Antibody substitutions against a HicB family antitoxin

The target is a bacterial type II toxin-antitoxin system HicB family antitoxin: MFLAMESKKYVYWQDEEMWLGYLEEFSDYWTQAETEAELKENLVDLYKELTSGQIPNVRRVAELEVL

The starting antibody Fv, numbered sequentially along each chain, is: VH: QVQLVQSGAEVKKPGASVKVSCKASGYISSKAYFNWMRQAPGQGLEWMGWIKYKDGSTTYADKFQGRVTFTLDTSISTAYMELSRLRSDDTAVYYCARTSPFMSQALAYWGQGTLVTVSS VL: DVVMTQSPLSLPVTLGQPASISCRSSQSLQLTRLLQMLHWYLQKPGQSPQLLIYLASRRASGVPDRFSGSGSGTDFTLKISRVEAEDVGVYYCMQDLQTPYTFGQGTKLEIK

Backbone model:
Amino acid sequence: MFLAMESKKYVYWQDEEMWLGYLEEFSDYWTQAETEAELKENLVDLYKELTSGQIPNVRRVAELEVL
Amino acid sequence: QVQLVQSGAEVKKPGASVKVSCKASGYISSKAYFNWMRQAPGQGLEWMGWIKYKDGSTTYADKFQGRVTFTLDTSISTAYMELSRLRSDDTAVYYCARTSPFMSQALAYWGQGTLVTVSS
Amino acid sequence: DVVMTQSPLSLPVTLGQPASISCRSSQSLQLTRLLQMLHWYLQKPGQSPQLLIYLASRRASGVPDRFSGSGSGTDFTLKISRVEAEDVGVYYCMQDLQTPYTFGQGTKLEIK
């Protein structure tokens, strides 16, 4: 199956034994994991939940053309 | 909206068992946990345990160990709580609640509650 | 078990005035430097609880800006900057650092 892959920017760091991160588009919504690999899985899962339309008032970051 | 819809109120005699269902709508994270709480009349919230959606693994509060069983039917997005050997002090509203991956074990979504009355 | 102690247990407030609820834990709820494993719920009369604040200070989606949470370690506070009629109910703190997860006794907020 040749589907267009979509990628999203994310921010991540380590805080003691935990990995923390968020999607740049959804900077108010952090997730955590015990490993970096698990963090990436959680970020994908977070993206799906936040874009499901099921959560009210999800705050997003977007670009606005100002011309 | 995410909705958790629980089964209806139950009246039971001491010694019986009750099974409460909790049906989820919408997207369910594979990392989600379904938690069960109860609230006796006029009292606070009491955590009973959780079941992990991905693999059905469970943790029960010691108080309920041996009397409570959590199960899942993922084909219909439904969690179950069964409490056996009921006593009158098990009379309470039973809630299911689900986690979200960005909130740790915070209980982001709650069912409407199921009143279980245990009386002779 | 981690014991969660709320104060006050009853909180009459004049409409439009601020309110503050304290929650203390019998042991630190800090998992890491940035993670305080403490959450706040509101149970309005006749309703299921609803999440207000998670990880001590983060507002759940749809929760008004007048709600704020703070604290770390063993001492946590929920504040409402201006109480509205819809804020009436019982507030619970909860820890998820370790099982069994435990709730505070609840704080009943009423308009006086």
């Amino acid at each position: 199956m040749f589907l267009a892959m979509e990628s999203k920017k994310y921010v991540y760091w380590q805080d003691e034994e935990m990995w923390l991160g968020y999607l740049e588009e959804f900077s108010d919504y952090w997730t955590q994991a015990e490993t970096e690999a698990e963090l990436k899985e959680n970020l994908v899962d977070l993206y799906k939940e936040l874009t499901s339309g099921q959560i009210p008032n999800v705050r997003r970051v977007a670009e606005l053309e100002v011309l | 909206q995410v909705q958790l819809v629980q089964s209806g109120a139950e009246v039971k005699k001491p010694g019986a068992s009750v099974k409460v269902s909790c049906k989820a709508s919408g997207y369910i994270s594979s990392k989600a946990y379904f938690n069960w709480m109860r609230q006796a009349p006029g009292q606070g919230l009491e955590w009973m345990g959780w079941i992990k959606y991905k693999d059905g693994s469970t943790t029960y509060a010691d108080k309920f160990q041996g009397r409570v069983t959590f199960t899942l039917d993922t084909s219909i997005s439904t969690a179950y709580m069964e409490l056996s050997r009921l006593r009158s002090d098990d009379t309470a509203v039973y809630y299911c609640a689900r986690t979200s991956p960005f909130m740790s074990q915070a209980l982001a979504y709650w069912g409407q509650g199921t009143l279980v009355t245990v009386s002779s | 078990d981690v014991v969660m102690t709320q104060s006050p247990l009853s909180l009459p407030v004049t409409l439009g005035q601020p309110a503050s609820i304290s929650c203390r834990s019998s042991q630190s709820l800090q998992l890491t430097r940035l993670l305080q494993m403490l959450h706040w719920y509101l149970q309005k009369p006749g309703q299921s609880p609803q999440l207000l604040i998670y990880l001590a200070s983060r507002r759940a989606s749809g929760v008004p800006d007048r709600f704020s949470g703070s604290g770390s370690g063993t001492d946590f506070t929920l504040k409402i900057s201006r109480v509205e009629a819809e804020d009436v109910g019982v507030y619970y703190c909860m820890q998820d650092l370790q099982t069994p997860y435990t709730f505070g006794q609840g704080t009943k907020l009423e308009i006086k």

All structures and binding changes here are computed predictions, and none has been checked by measurement.

Round 1. Q: What's the predicted effect on binding of Y to N at VH position 27 with M to N at VL position 37? A: Negative. In the starting design, VH Y27 hydrogen-bonds to target D45 and Q54 and lies against K48 and E49, while VL M37 only grazes target Q32. The variant cannot be placed reliably. Losing the aromatic ring is a plausible cause, but the two substitutions are not separated. The starting design remains the baseline.

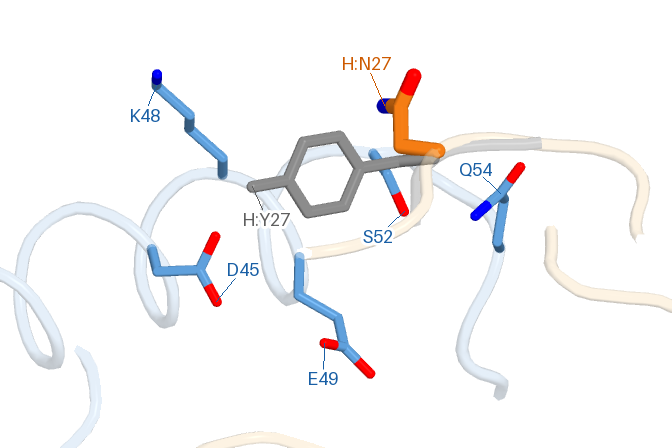
Y to N at VH position 27, overlaid on the earlier pose, with the old side chain gray, the new one orange and target D45, K48, E49 and Q54 blue. Dashes in these pictures mark polar contacts in a single prediction; the text follows the consensus of the predictions, so the two can differ.

Round 2. Q: How's predicted binding affected by Q to R at VL position 30? A: Positively. VL Q30, in CDR-L1, has no lasting contact with the target, whereas arginine forms a salt bridge with target E16. A long, positive side chain seems to suit this acidic loop, even though VL R33 loses a backbone hydrogen bond to target D15 and VL L34 leaves target W13. VH S104 also gains a hydrogen bond to target Q32. VL R30 joins the baseline.

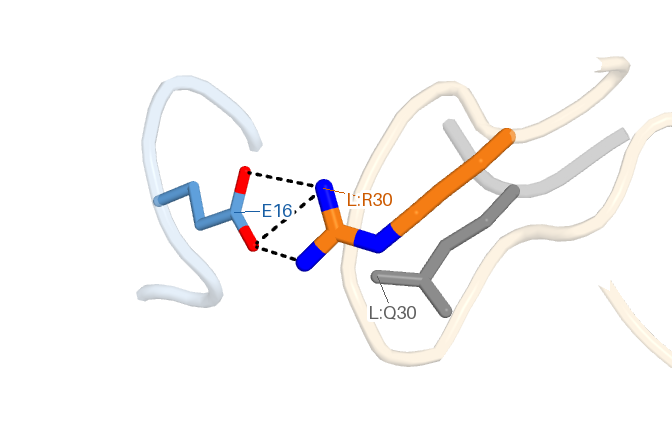
Q to R at VL position 30, with target E16.

Round 3. Q: How do F to A at VH position 102 and S to M at VH position 104 change binding? A: They greatly boost predicted binding. In CDR-H3, VH F102 rests against target Y29, L46, L50 and I55. Alanine keeps I55 and adds a backbone hydrogen bond to target E49, perhaps because the loop can settle closer. VH M104 trades serine's hydrogen bond to target Q32 for packing along W30, T31 and Q32. This round alone cannot divide the credit, and both substitutions enter the baseline.

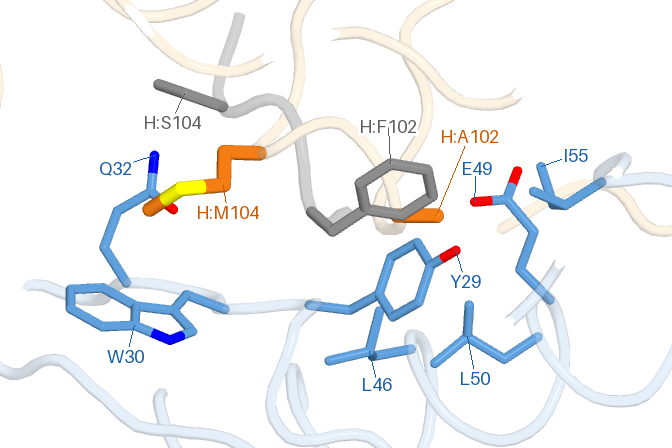
F to A at VH position 102 and S to M at VH position 104, with target Y29, W30, Q32, E49 and I55.

Round 4. Q: Could T to L at VL position 32 weaken the interaction with the target? A: Yes, it is predicted to weaken it sharply. VL T32 hydrogen-bonds to target D15 and nestles against D15, E16 and M18. With leucine, no dependable model of the complex emerges. Leucine is larger and has no hydroxyl, so this spot may need a small, polar residue. The baseline keeps threonine.

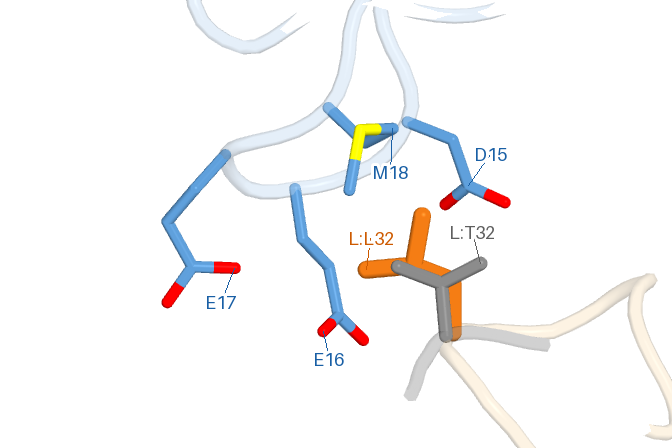
T to L at VL position 32, with target D15, E16, E17 and M18.

Round 5. Q: What's the predicted effect on binding of A to H at VH position 102 with T to Y at VL position 32? A: Strongly negative. Rings replace two small residues, VH A102 beside target E49 and I55, and VL T32 on the target's D15 loop. The variant's position on the target is uncertain. Crowding at either site could be responsible, and neither substitution is kept.

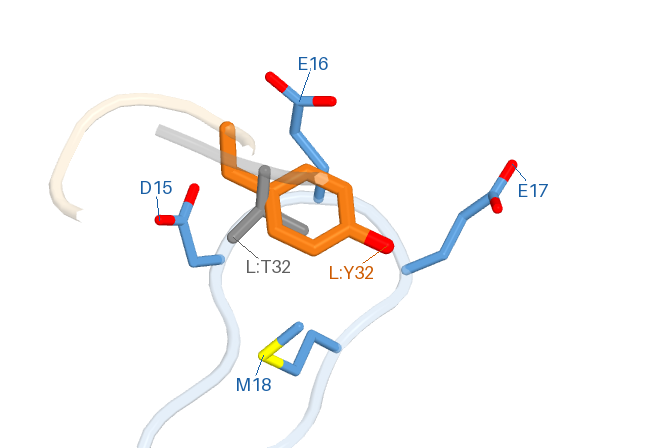
T to Y at VL position 32, with target D15, E16, E17 and M18.

Round 6. Q: How's predicted binding affected by M to L at VH position 104? A: Very negatively. Leucine touches the same target residues as methionine, W30, T31 and Q32, and VH S29 even gains packing against target D45. The contacts therefore don't explain the drop. Possibly the flexible, unbranched methionine follows this surface better than a branched side chain can. VH M104 stays.

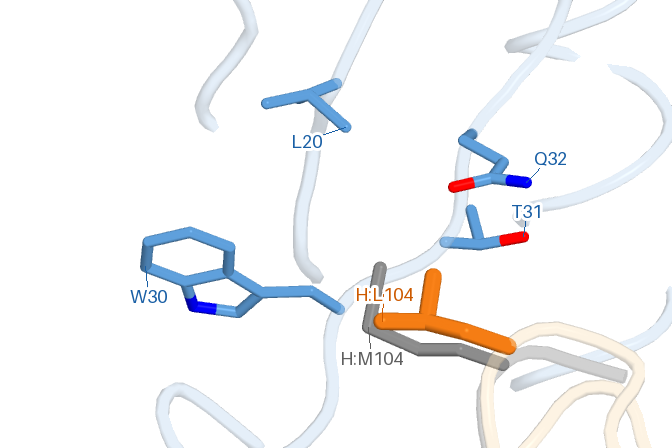
M to L at VH position 104, with target L20, W30, T31 and Q32.

Round 7. Q: Briefly, how do S to I at VH position 100 and M to L at VH position 104 change binding? A: They severely erode predicted binding. Isoleucine lacks the hydroxyl with which VH S100 bonds to target E49, and the variant has no trustworthy pose. The leucine is already costly alone, although it still allows a defined complex, so isoleucine may add damage of its own. The baseline is unchanged.

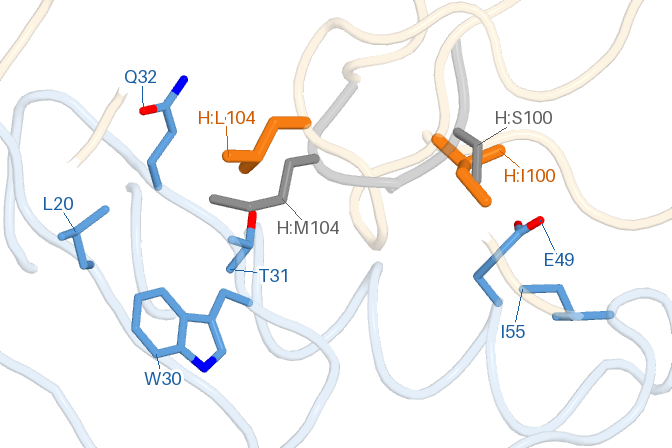
S to I at VH position 100 and M to L at VH position 104, with target W30, T31, Q32, E49 and I55.

Round 8. Q: Could K to D at VH position 31 weaken the interaction? A: Yes, a large loss is expected. VH K31, in CDR-H1, forms salt bridges with E38 and E41 of the target helix and leans on N42. Aspartate gives these up and puts a negative charge near target E41 and D45, so repulsion probably replaces attraction. Hydrogen bonds from VH S29 to target D45 and from VH Y109 to target Q54 also disappear. Lysine stays.

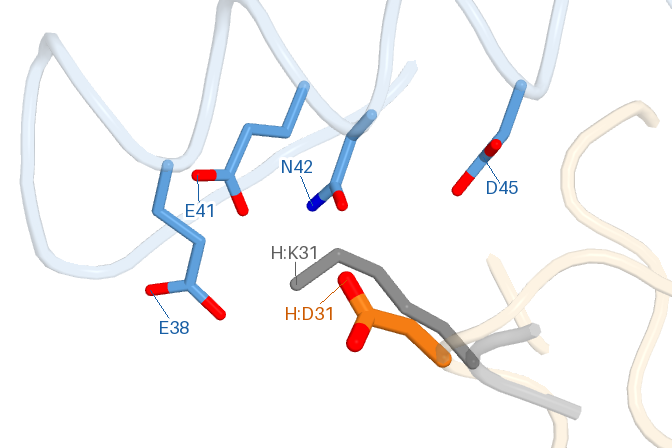
K to D at VH position 31, with target E38, E41, N42 and D45.

Round 9. Q: What's the computed effect on binding of A to I at VH position 102 with T to R at VL position 32? A: Strongly negative. In the baseline, VH A102 has a backbone hydrogen bond to target E49, and VL T32 bonds to target D15. The variant's placement is too doubtful to show what replaces these. Arginine matches the acidic loop in charge, but both substitutions add bulk, and either may fit poorly. Neither is carried forward.

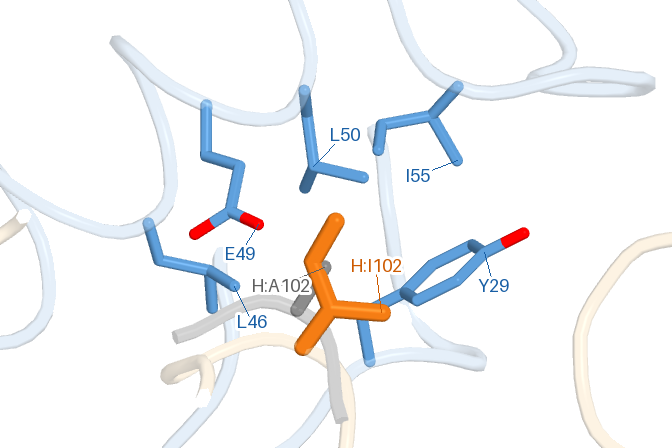
A to I at VH position 102, with target Y29, L46, E49, L50 and I55.

Round 10. Q: How's modelled binding affected by S to R at VH position 29? A: Negatively. VH S29 hydrogen-bonds to target D45. Arginine bonds to that residue's backbone and stretches along target D45, K48 and E49, while VH Y27 loses its hydrogen bonds to target D45 and Q54 and its contact with E49. The long side chain appears to compete with the tyrosine for the same patch of helix. The baseline keeps serine.

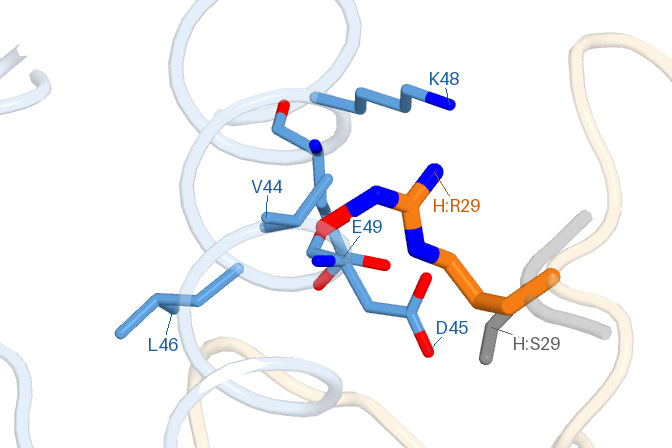
S to R at VH position 29, with target D45, K48 and E49.

Round 11. Q: How does A to V at VH position 102 change binding? A: It erodes predicted binding. Valine touches target Y29, E49, L50 and I55, but lacks alanine's backbone hydrogen bond to E49. VH P101 also loses contact with target D45, and VH Y109 its bond to target Q54. A salt bridge gained between VH R98 and target E49 does not compensate. The extra bulk probably shifts the loop, and alanine stays.

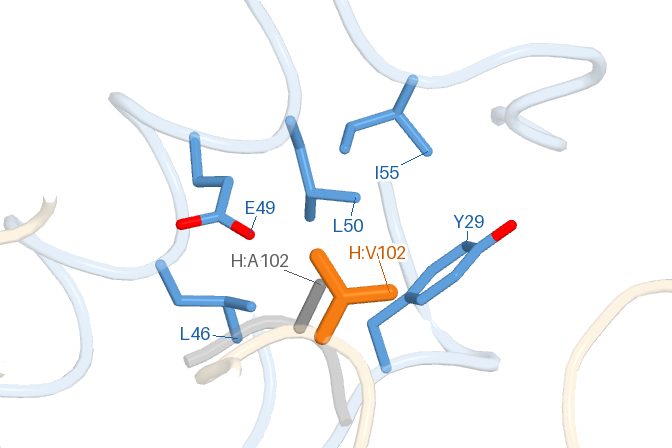
A to V at VH position 102, with target Y29, L46, E49, L50 and I55.

Round 12. Q: Could A to F at VH position 102 weaken the interaction? A: Yes, it is predicted to weaken it greatly. The restored ring lies against target Y29, L46 and I55, and VH P101 regains a backbone hydrogen bond to target T31, but the one from VH position 102 to target E49 goes. Because VH M104 is still present, this shows that the alanine from round 3 matters in its own right. With valine's milder loss, it suggests a cost that grows with size. The baseline holds.

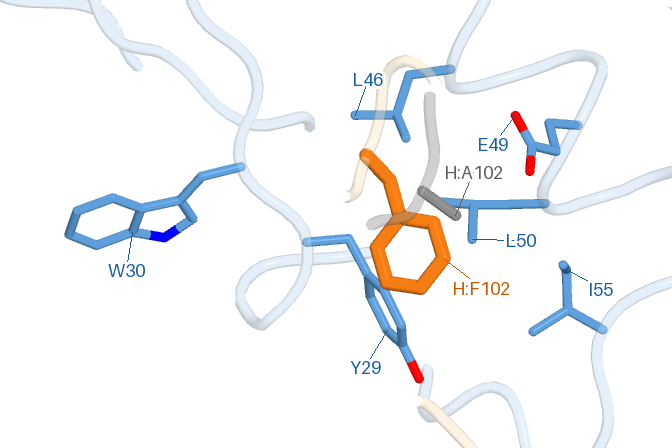
A to F at VH position 102, with target Y29, L46, E49 and I55.

Round 13. Q: What's the predicted effect on binding of Y to K at VH position 27? A: Strongly negative. Tyrosine engages target D45, K48, E49 and Q54, whereas lysine merely brushes Q54 and pairs with neither acid. VH Y109 also loses its bond to target Q54. Positive charge alone seems unable to replace a broad ring with a hydroxyl, a reading that also fits round 1. Tyrosine stays.

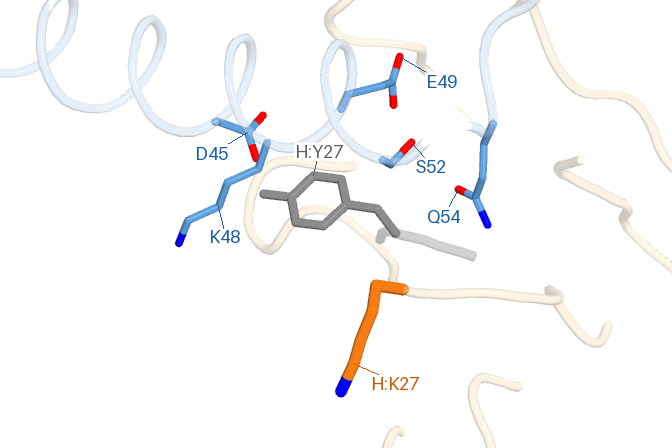
Y to K at VH position 27, with target D45, K48, E49, S52 and Q54.

Round 14. Q: How's predicted binding affected by S to R at VH position 100? A: Very negatively. Serine's hydrogen bond to target E49 becomes a salt bridge, and arginine also reaches target Y29. However, VH P101 loses target L46, VH A102 loses its backbone bond to target E49, and VH M104 loses target W30. Making room for arginine probably unsettles CDR-H3, outweighing new VL contacts with target D15 and Y29. The baseline keeps serine.

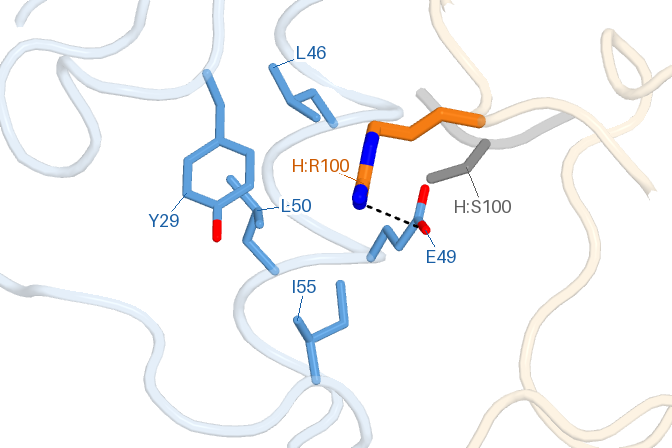
S to R at VH position 100, with target Y29, L46, E49, L50 and I55.

Round 15. Q: Briefly, how does P to L at VH position 101 change binding? A: It boosts predicted binding. Proline sits against target D45, L46 and E49. Leucine keeps D45 and L46, extends to N42 and makes a backbone hydrogen bond to E49. The gain plausibly comes from covering more of the helix and from freeing a backbone NH, which proline lacks. VH L101 joins the baseline.

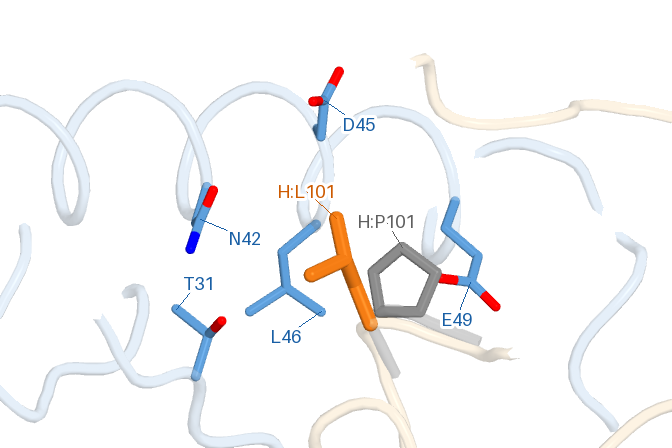
P to L at VH position 101, with target N42, D45, L46 and E49.

Round 16. Q: Could L to D at VH position 101 weaken the interaction? A: Yes, the computed loss is large. Aspartate retains the backbone bond to target E49 and the contact with L46, but gives up packing against N42 and D45 and brings negative charge near D45 and E49. The backbone bond apparently cannot offset the repulsion and lost packing. Leucine stays.

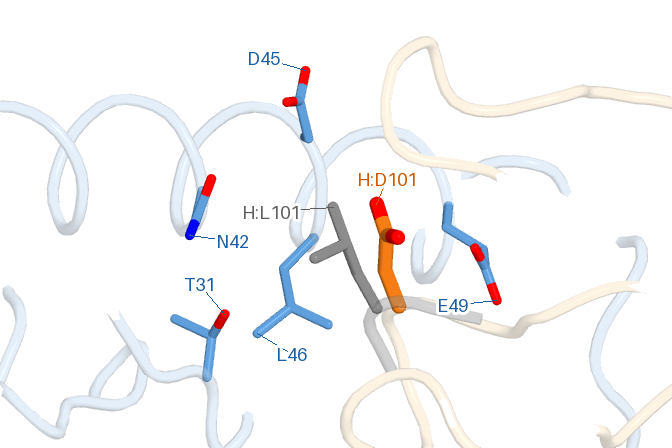
L to D at VH position 101, with target N42, D45, L46 and E49.

The best design is the baseline from round 15, predicted to bind far better than the start, with a confidently modelled interface. It carries Q to R at VL position 30 and, in VH, P to L at position 101, F to A at position 102 and S to M at position 104.

Its sequence is: VH: QVQLVQSGAEVKKPGASVKVSCKASGYISSKAYFNWMRQAPGQGLEWMGWIKYKDGSTTYADKFQGRVTFTLDTSISTAYMELSRLRSDDTAVYYCARTSLAMMQALAYWGQGTLVTVSS VL: DVVMTQSPLSLPVTLGQPASISCRSSQSLRLTRLLQMLHWYLQKPGQSPQLLIYLASRRASGVPDRFSGSGSGTDFTLKISRVEAEDVGVYYCMQDLQTPYTFGQGTKLEIK

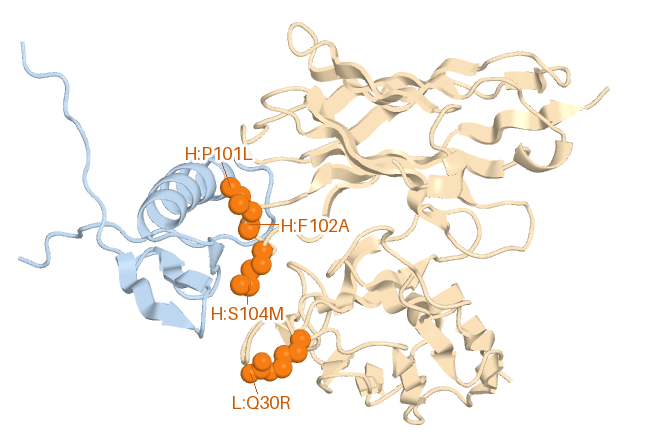
The whole final complex, with the target pale blue, the binder pale orange and the side chains that differ from the start as orange spheres.

What does this target want from a binder? Along its acidic helix, the predictions favor aromatic Y27, small polar S29 and positive K31 in VH. In CDR-H3 they favor small S100, hydrophobic L101 and compact A102, all hydrogen-bonded to target E49, with flexible VH M104 against target W30 and Q32. At the target's D15 and E16 loop, they favor positive VL R30 and small, hydroxyl-bearing VL T32. The untested VL L31, L34 and L35 cover target M18 and L20.

The predictions disfavor negative charge at VH positions 31 and 101, leucine at VH position 104, and extra bulk at VH positions 29, 100 and 102 or VL position 32. Although the site is acidic, added positive charge helps predicted binding only at VL position 30 among the places tried, where the replaced residue has no stable contact to lose.